The target is the gamma subunit of bacterial glutaconyl-CoA decarboxylase.

Target sequence: MSVNVVAPMPGTITEILVNVGDQVQEDDEVLVLEAMKMENPICAPSAGKVKEIKVGAKDKVDTNQVLVVIE

Starting nanobody, numbered sequentially along the chain: EVQLVESGGGVVQPGRSLRLSCAASGFSVRRYTMHWVRQAPGKGLEWIGNIRKKGRTRYNPSLKSLVTISRDDSTNTLYLQMNSLRAEDTAIYYCARLAMNRKIRGGYSISWGKGTLVTVSS

Here is the predicted structure of the unmutated complex.
């Protein structure tokens, strides 16, 4: 069963903190989103292995856009 | 009711250090990412940094050698330590909580304090 890590608000990706294949735990930081001039870590909603990273640094994203897939 | 009250501001001489406090009520600071932000006269907001639920900090790269963010969970208080203050550090300093509502798409809220003024002057 896969789980999507989504953007909670519009913003710009400033940093990708994981690689495909990495094992993450719930609340591990997976990327950083700049919104409202603040750098906000976006965390894994559950444990799993990173299957896919759908965004890169400097990408602009919208609310609920899928950023990372964990399985 | 969520409240954030900053304190510790005032007039300070260049080169000195100052610690600001942010007393929180209505929620536990350990359960949220907490930010410090400042606004110099006539300027926009400048992000200073944050402290996350597990205690990890991240700072604005231009300020990271000058500031430290910490938290006392037992008193529900956030701190900003500033060192080697300069005239350009004169600003109103705010703490902020960003809360994300995972049950509602696009749901988030920002709670701000009223700010505390720091004036760095001879």
């Amino acid at each position: 069963m896969s789980v999507n890590v989504v953007a909670p608000m519009p913003g710009t990706i400033t940093e990708i903190l994981v690689n495909v294949g990495d094992q993450v735990q719930e609340d591990d930081e997976v990327l950083v989103l700049e919104a409202m001039k603040m750098e906000n870590p976006i965390c894994a909603p559950s444990a799993g292995k990173v299957k896919e990273i759908k965004v890169g640094a400097k990408d602009k994203v919208d609310t609920n856009q899928v950023l990372v897939v964990i399985e | 009711e969520v409240q954030l009250v900053e304190s510790g501001g005032g007039v300070v001489q260049p080169g000195r250090s100052l610690r600001l406090s942010c007393a929180a009520s209505g929620f536990s600071v350990r359960r949220y990412t907490m930010h410090w932000v400042r606004q110099a006269p006539g300027k926009g907001l400048e992000w200073i940094g944050n402290i996350r639920k597990k205690g990890r900090t991240r700072y604005n790269p231009s300020l990271k050698s000058l500031v430290t963010i910490s938290r006392d969970d037992s008193t529900n208080t956030l701190y900003l330590q500033m060192n080697s203050l300069r005239a350009e550090d004169t600003a109103i300093y705010y703490c902020a909580r960003l809360a994300m509502n995972r049950k509602i798409r696009g749901g988030y809220s920002i709670s701000w304090g009223k700010g505390t003024l720091v004036t760095v002057s001879s």

All structures and binding outcomes here are computed predictions, not experimental measurements.

Would the variant with R102Y and I110L bind more weakly than the starting design, or more strongly?

Result: More strongly, the model predicts. The start has no reliable placement on the target, whereas this variant sets CDR3's Tyr102 against the target's Ile42 and Cys43, a nonpolar patch that plausibly suits an aromatic ring. The binder's Leu110 only grazes target Met36 and Met38. The replacements arrive together, so neither gets sole credit. Both enter the baseline, the best design so far, on which each trial builds.

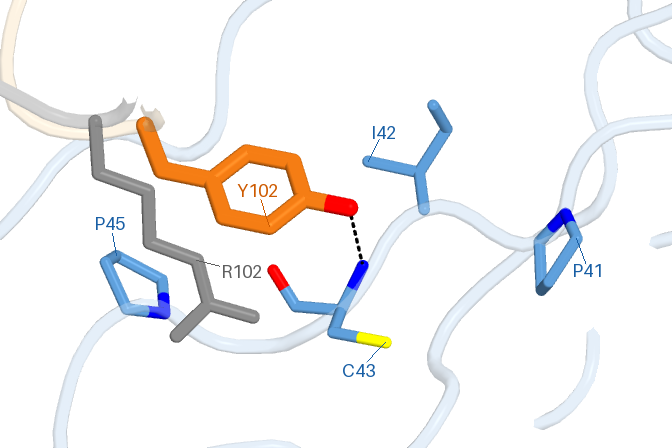
R102Y near target Ile42 and Cys43, with the old binder overlaid on the new pose, the old side chain gray, the new one orange and target residues blue. In every panel, a dashed line is a polar contact in that particular model; some don't hold up in repeat predictions, and the text doesn't count them.

Is the pair R58N and G106K an upgrade over the baseline?

Result: No, it is a predicted downgrade. In CDR2, Arg58 forms salt bridges with the target's Glu15 and Glu39, which neutral asparagine cannot do. In CDR3, the Gly106 backbone hydrogen-bonds to target Asn64. Neither new residue holds a lasting contact, so either loss could matter. The baseline stays.

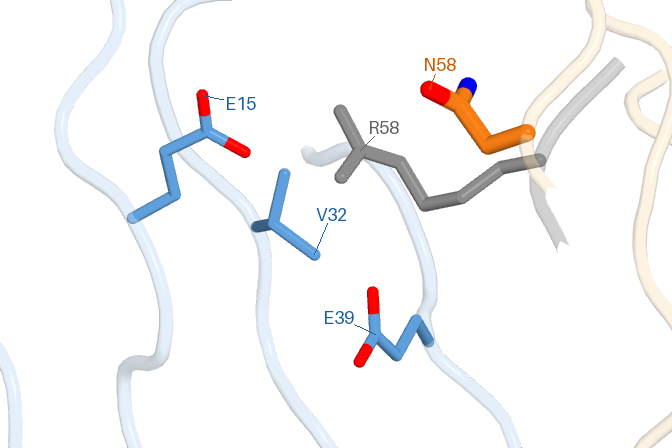
R58N beside target Glu15, Val32 and Glu39.

Should the K103A variant bind worse than the baseline?

Result: No, it is expected to bind better. CDR3's Lys103 has no stable partner, while the small alanine rests against the target's Pro45. The loop seems to settle more closely: binder Tyr102 gains a backbone hydrogen bond with target Val6 and contact with Pro8, and binder Gly107 bonds to that proline's backbone. Although binder Arg105 leaves target Asn64, K103A is kept.

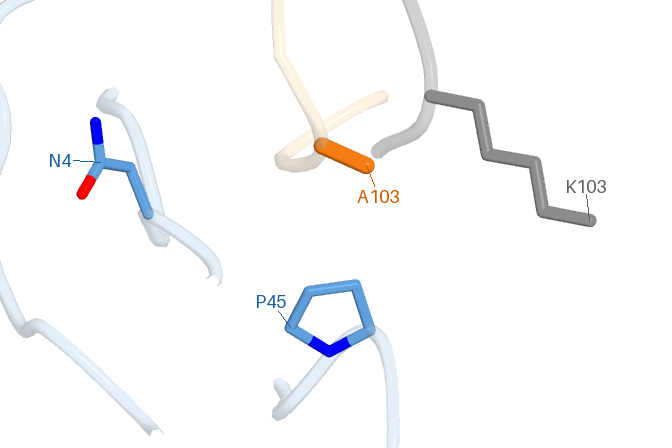
K103A with target Asn4 and Pro45.

Which label fits R58H: beneficial, detrimental or neutral?

Result: Detrimental, by prediction. Histidine is shorter than arginine and mostly uncharged, and it trades the salt bridges to target Glu15 and Glu39 for a faint touch on Glu39. Some CDR3 contacts slip as well. This acidic patch appears to favor a long, positive side chain, and Arg58 remains.

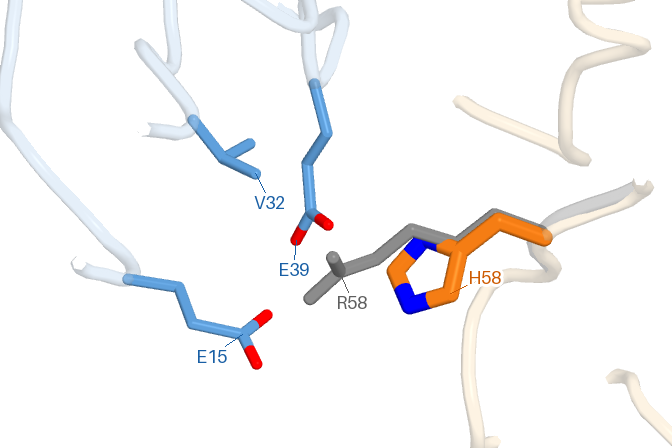
R58H beside target Glu15, Val32 and Glu39.

Would T33L make binding weaker or stronger?

Result: Stronger, in the model. CDR1's Thr33 only brushes the target's Pro41, whereas leucine lies against both Asn40 and Pro41. The longer nonpolar side chain probably fills space over this strand that threonine leaves open. Leu33 joins the baseline.

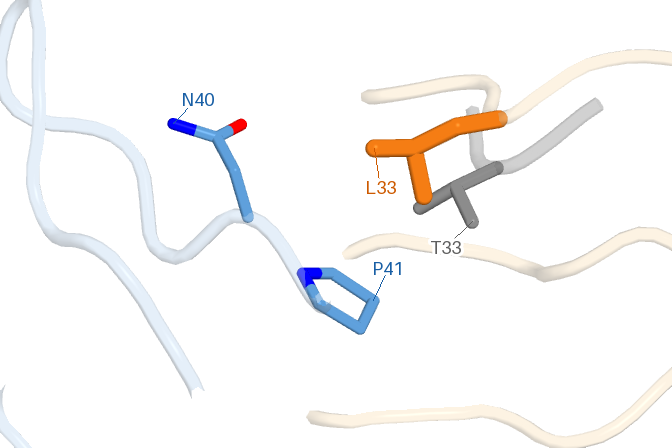
T33L with target Asn40 and Pro41.

Is M100F an upgrade for binding?

Result: No, it is a large predicted downgrade. CDR3's Met100 nestles among the target's Pro8, Met9, Asn40 and Ile42. Phenylalanine loses Asn40, and binder Tyr102 loses its hold on target Val6, Ile42 and Cys43. A rigid ring may fit poorly where flexible methionine can adapt, disturbing the nearby loop. Met100 stays.

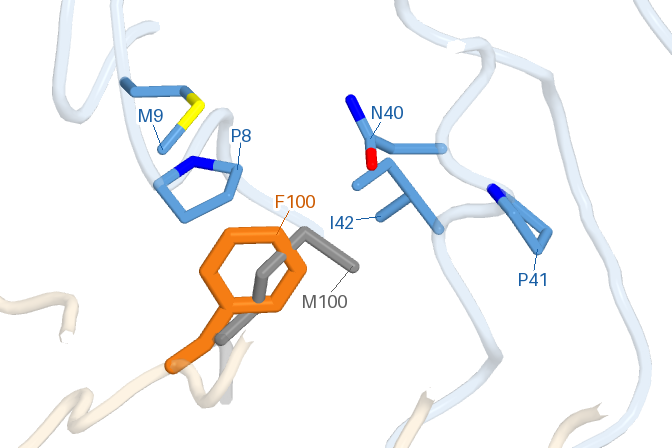
M100F among target Pro8, Met9, Asn40 and Ile42.

Should we expect H35R to bind worse than the baseline?

Result: Yes, far worse by prediction. CDR1's His35 sits against the target's Met38 and hydrogen-bonds to its Asn40. With arginine, the binder no longer has a dependable modelled pose, so the new contacts cannot be read. The long, charged side chain may simply lack room, and His35 is retained.

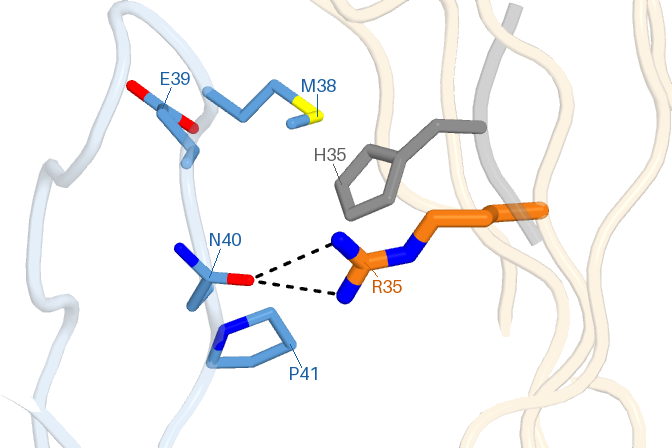
H35R near target Met38, Glu39, Asn40 and Pro41.

Is I104G beneficial, detrimental or neutral?

Result: Beneficial, as computed. CDR3's Ile104 merely skims the target's Asn4 and Val6, while glycine makes a backbone-to-backbone hydrogen bond with Asn4. Binder Tyr102 also adds contacts with target Val5 and Pro8 and a hydrogen bond to the Cys43 backbone. Shedding a branched side chain likely lets the loop draw up to the target's first strand. Gly104 is carried forward.

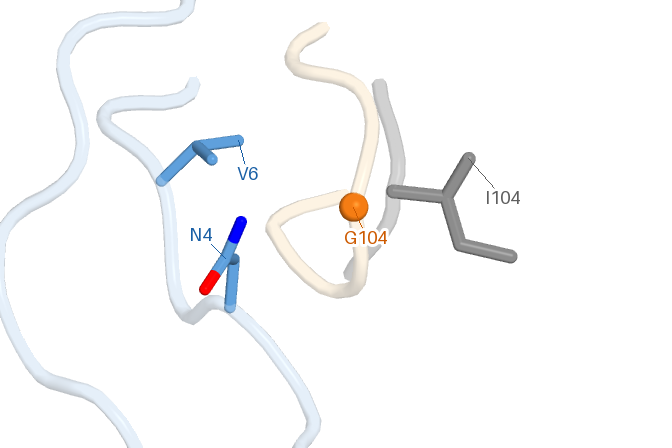
I104G alongside target Asn4 and Val6.

Would the Y108D variant bind more weakly or more strongly?

Result: Much more weakly, the model says. CDR3's Tyr108 leans on the target's Met9 and Met36, and aspartate keeps neither contact. Binder Met100 also comes away from target Pro8 and Met9, and gains elsewhere do not compensate. Methionines pair well with aromatic rings and presumably offer little to a short, charged group. The baseline keeps Tyr108.

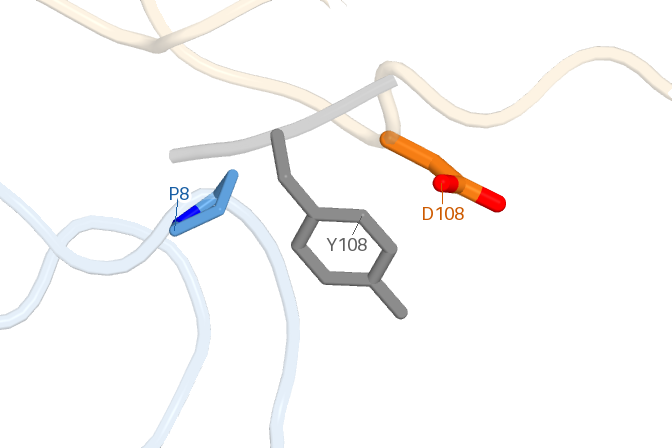
Y108D near target Pro8, with the old binder overlaid on the new pose.

Does K54V count as an upgrade?

Result: No, it is a predicted sideways move. At this CDR2 position, valine contacts the target's Asp27 as lysine does, and binder Arg52 picks up a hydrogen bond to that aspartate's backbone. The lysine's charge seems to add little in this baseline, which goes unchanged.

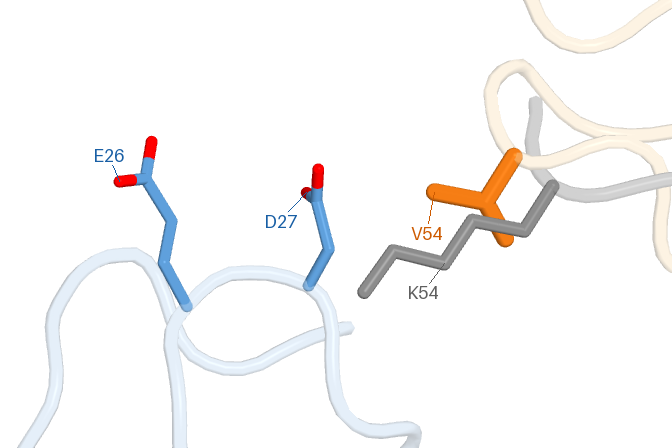
K54V beside target Glu26 and Asp27.

Should M100V leave the nanobody binding worse?

Result: Yes, predicted binding is far worse. Of the binder methionine's partners on the target, valine retains Pro8 and gives up Met9, Asn40 and Ile42. Since phenylalanine also fares badly, being hydrophobic is apparently not enough, and the site seems to need both reach and flexibility. Met100 stays in place.

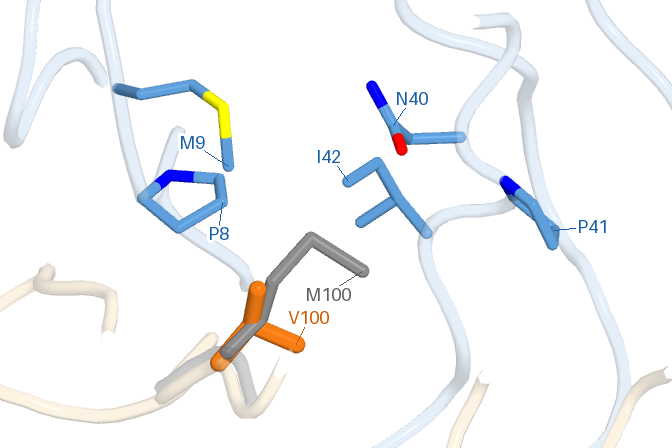
M100V among target Pro8, Met9, Asn40 and Ile42.

How would you label R52A: beneficial, detrimental or neutral?

Result: Beneficial, in the prediction. CDR2's Arg52 has a salt bridge with the target's Glu29 and rests on its Pro41, while alanine hardly reaches either. Binder Arg58 gains contact with Pro41 but loses its bridge to target Glu15, and binder Lys54 gains a hydrogen bond to the backbone of target Glu26. The contacts do not clearly explain the improvement, though relief of crowding in a very positive loop is possible. Ala52 enters the baseline.

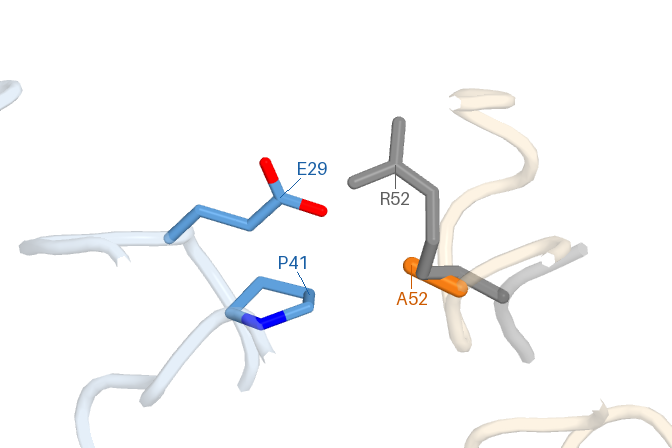
R52A with target Glu29 and Pro41.

Would L98H weaken binding or strengthen it?

Result: It is predicted to weaken it sharply. CDR3's Leu98 spans the target's Met9 and Asn40, and histidine holds only Met9. The hydrogen bond from binder His35 to target Asn40 also disappears, as does the salt bridge from binder Arg56 to target Glu29. A polar ring probably unsettles this closely fitted spot, so Leu98 remains.

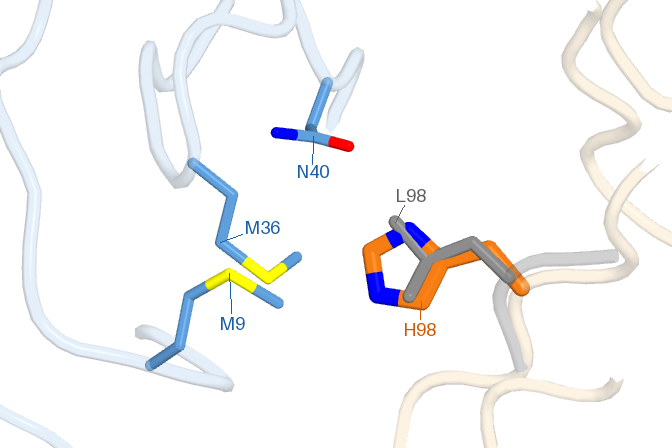
L98H near target Met9, Met36 and Asn40.

Is G107M an upgrade over the baseline?

Result: No, computed binding is about level. CDR3's Gly107 shares a backbone hydrogen bond with the target's Pro8, which methionine only grazes. New contacts may offset the loss: binder Tyr102 reaches target Pro8 and the Cys43 backbone, and binder Leu110 meets target Met36. The replacement is not kept.

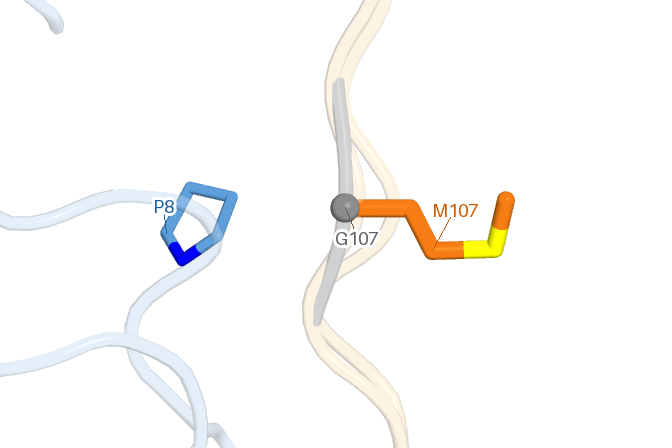
G107M beside target Pro8.

Should the variant carrying L98V and M100F bind worse than the baseline?

Result: Yes, it is expected to bind far worse. The binder's shorter Val98 loses target Met9 and scarcely reaches Asn40. Its Phe100 also lacks the Met9 contact, and its Tyr108 parts from target Met36. A smaller neighbor evidently does not rescue phenylalanine, though valine's own share of the damage is unknown. Neither replacement is adopted.

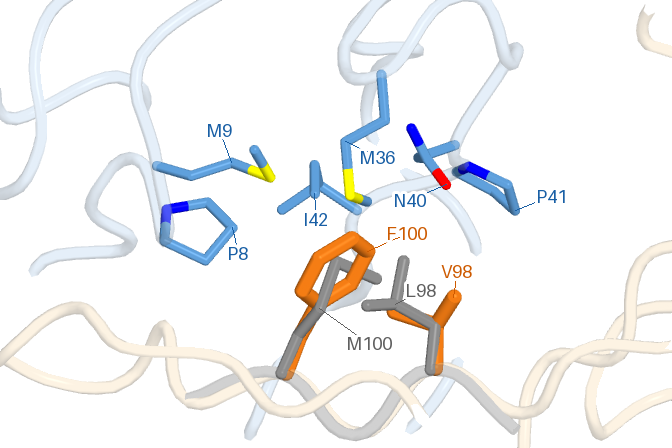
M100F and L98V among target Pro8, Met9, Met36, Asn40 and Ile42.

Which describes L33T: beneficial, detrimental or neutral?

Result: Detrimental, as modelled. Returning to threonine preserves contact with the target's Pro41 but forfeits Asn40, and binder Arg58 lifts off Pro41. This agrees with the earlier T33L trial and suggests that leucine's reach still matters after the intervening replacements. Leu33 stays.

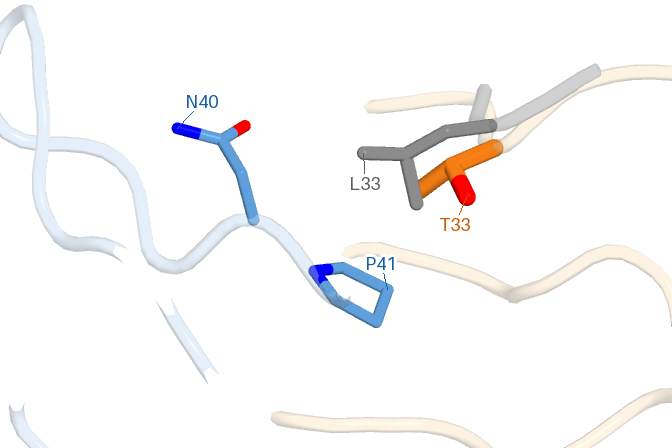
L33T with target Asn40 and Pro41.

Would the G106Y variant be a weaker binder or a stronger one?

Result: Weaker, the model predicts. Tyrosine loses Gly106's backbone hydrogen bond to target Asn64 and finds no lasting partner. The backbone bonds from binder Gly104 to target Asn4 and from binder Gly107 to target Pro8 go too. The loop may need glycine's small size or flexibility here, which also fits the earlier pair containing G106K. Gly106 is retained.

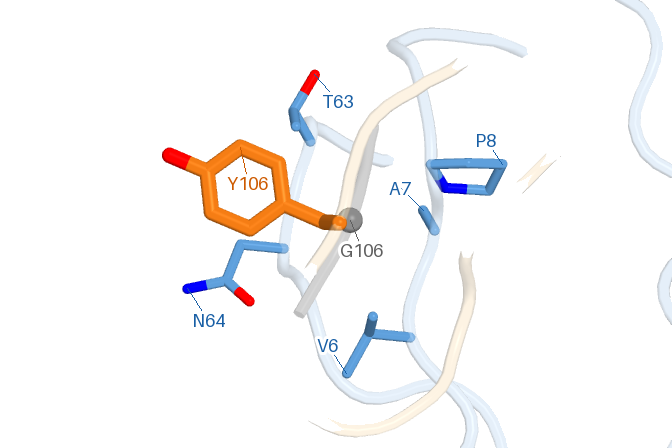
G106Y near target Val6, Pro8, Thr63 and Asn64.

Does R105Y upgrade binding?

Result: No, it is a sideways move in the model. Arginine and tyrosine at this CDR3 position both make only glancing contact with the target's Val6 and Asn64, which may be why their different chemistry matters so little. The baseline is unchanged.

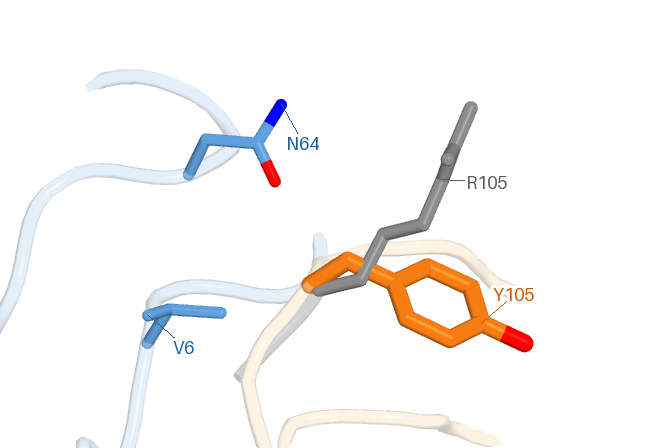
R105Y with target Val6 and Asn64.

Should G107R bind worse than the baseline?

Result: No, it is predicted to bind about the same. Like methionine, arginine gives up the backbone hydrogen bond with target Pro8, while binder Tyr102 gains contact with Pro8 and bonds to the backbone of target Cys43. The same trade may again balance out, and Gly107 remains.

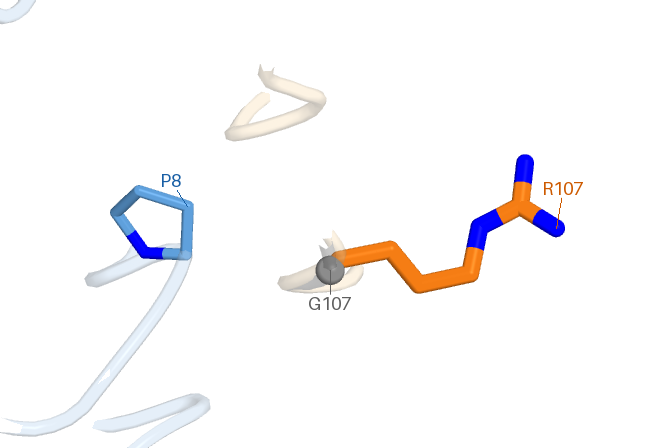
G107R beside target Pro8.

The best design of the series carries T33L, R52A, R102Y, K103A, I104G and I110L. Its interface is modelled with confidence, and its predicted binding is far better than that of the start.

Final sequence: EVQLVESGGGVVQPGRSLRLSCAASGFSVRRYLMHWVRQAPGKGLEWIGNIAKKGRTRYNPSLKSLVTISRDDSTNTLYLQMNSLRAEDTAIYYCARLAMNYAGRGGYSLSWGKGTLVTVSS

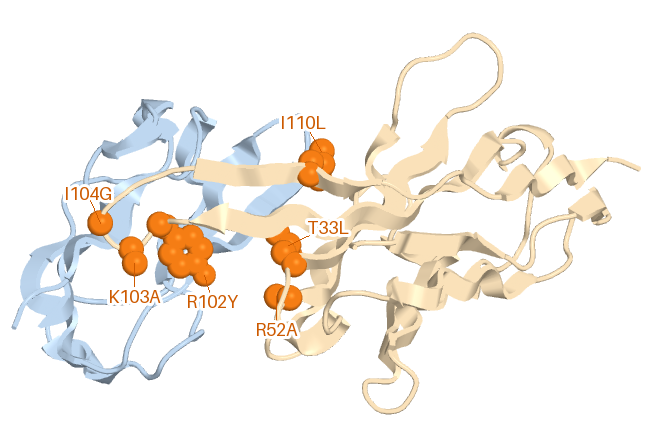
The whole final complex, with the target pale blue, the binder pale orange and side chains that differ from the start shown as orange spheres.

What, then, does this target want from a binder? Above all, the predictions favor a close, largely nonpolar fit around its Pro8, Met9 and the stretch from Met36 to Ile42. The binder supplies this with leucines at 33 and 98, a flexible methionine at 100, an aromatic ring at 108 and a hydrogen-bonding histidine at 35. Its Trp47 and Asn50 also contact that stretch, though no trial tests them.

The predictions also favor a CDR3 that lies close to the target's backbone. Binder Tyr102 covers target Val5, Ile42 and Cys43 and bonds to Val6, binder Ala103 meets target Pro45, and glycines at 104 and 106 bond to target Asn4 and Asn64. CDR2 faces acidic residues, where arginine is preferred at 58, yet a salt bridge is no guarantee, since alanine outranks arginine at 52. Binder positions 54, 105 and 107 tolerate the replacements tried.

The changes to avoid, by these predictions, are chiefly arginine at 35, histidine at 98, phenylalanine or valine at 100, and aspartate at 108. Threonine at 33, histidine at 58 and a bulky residue at 106 carry smaller but clear predicted costs.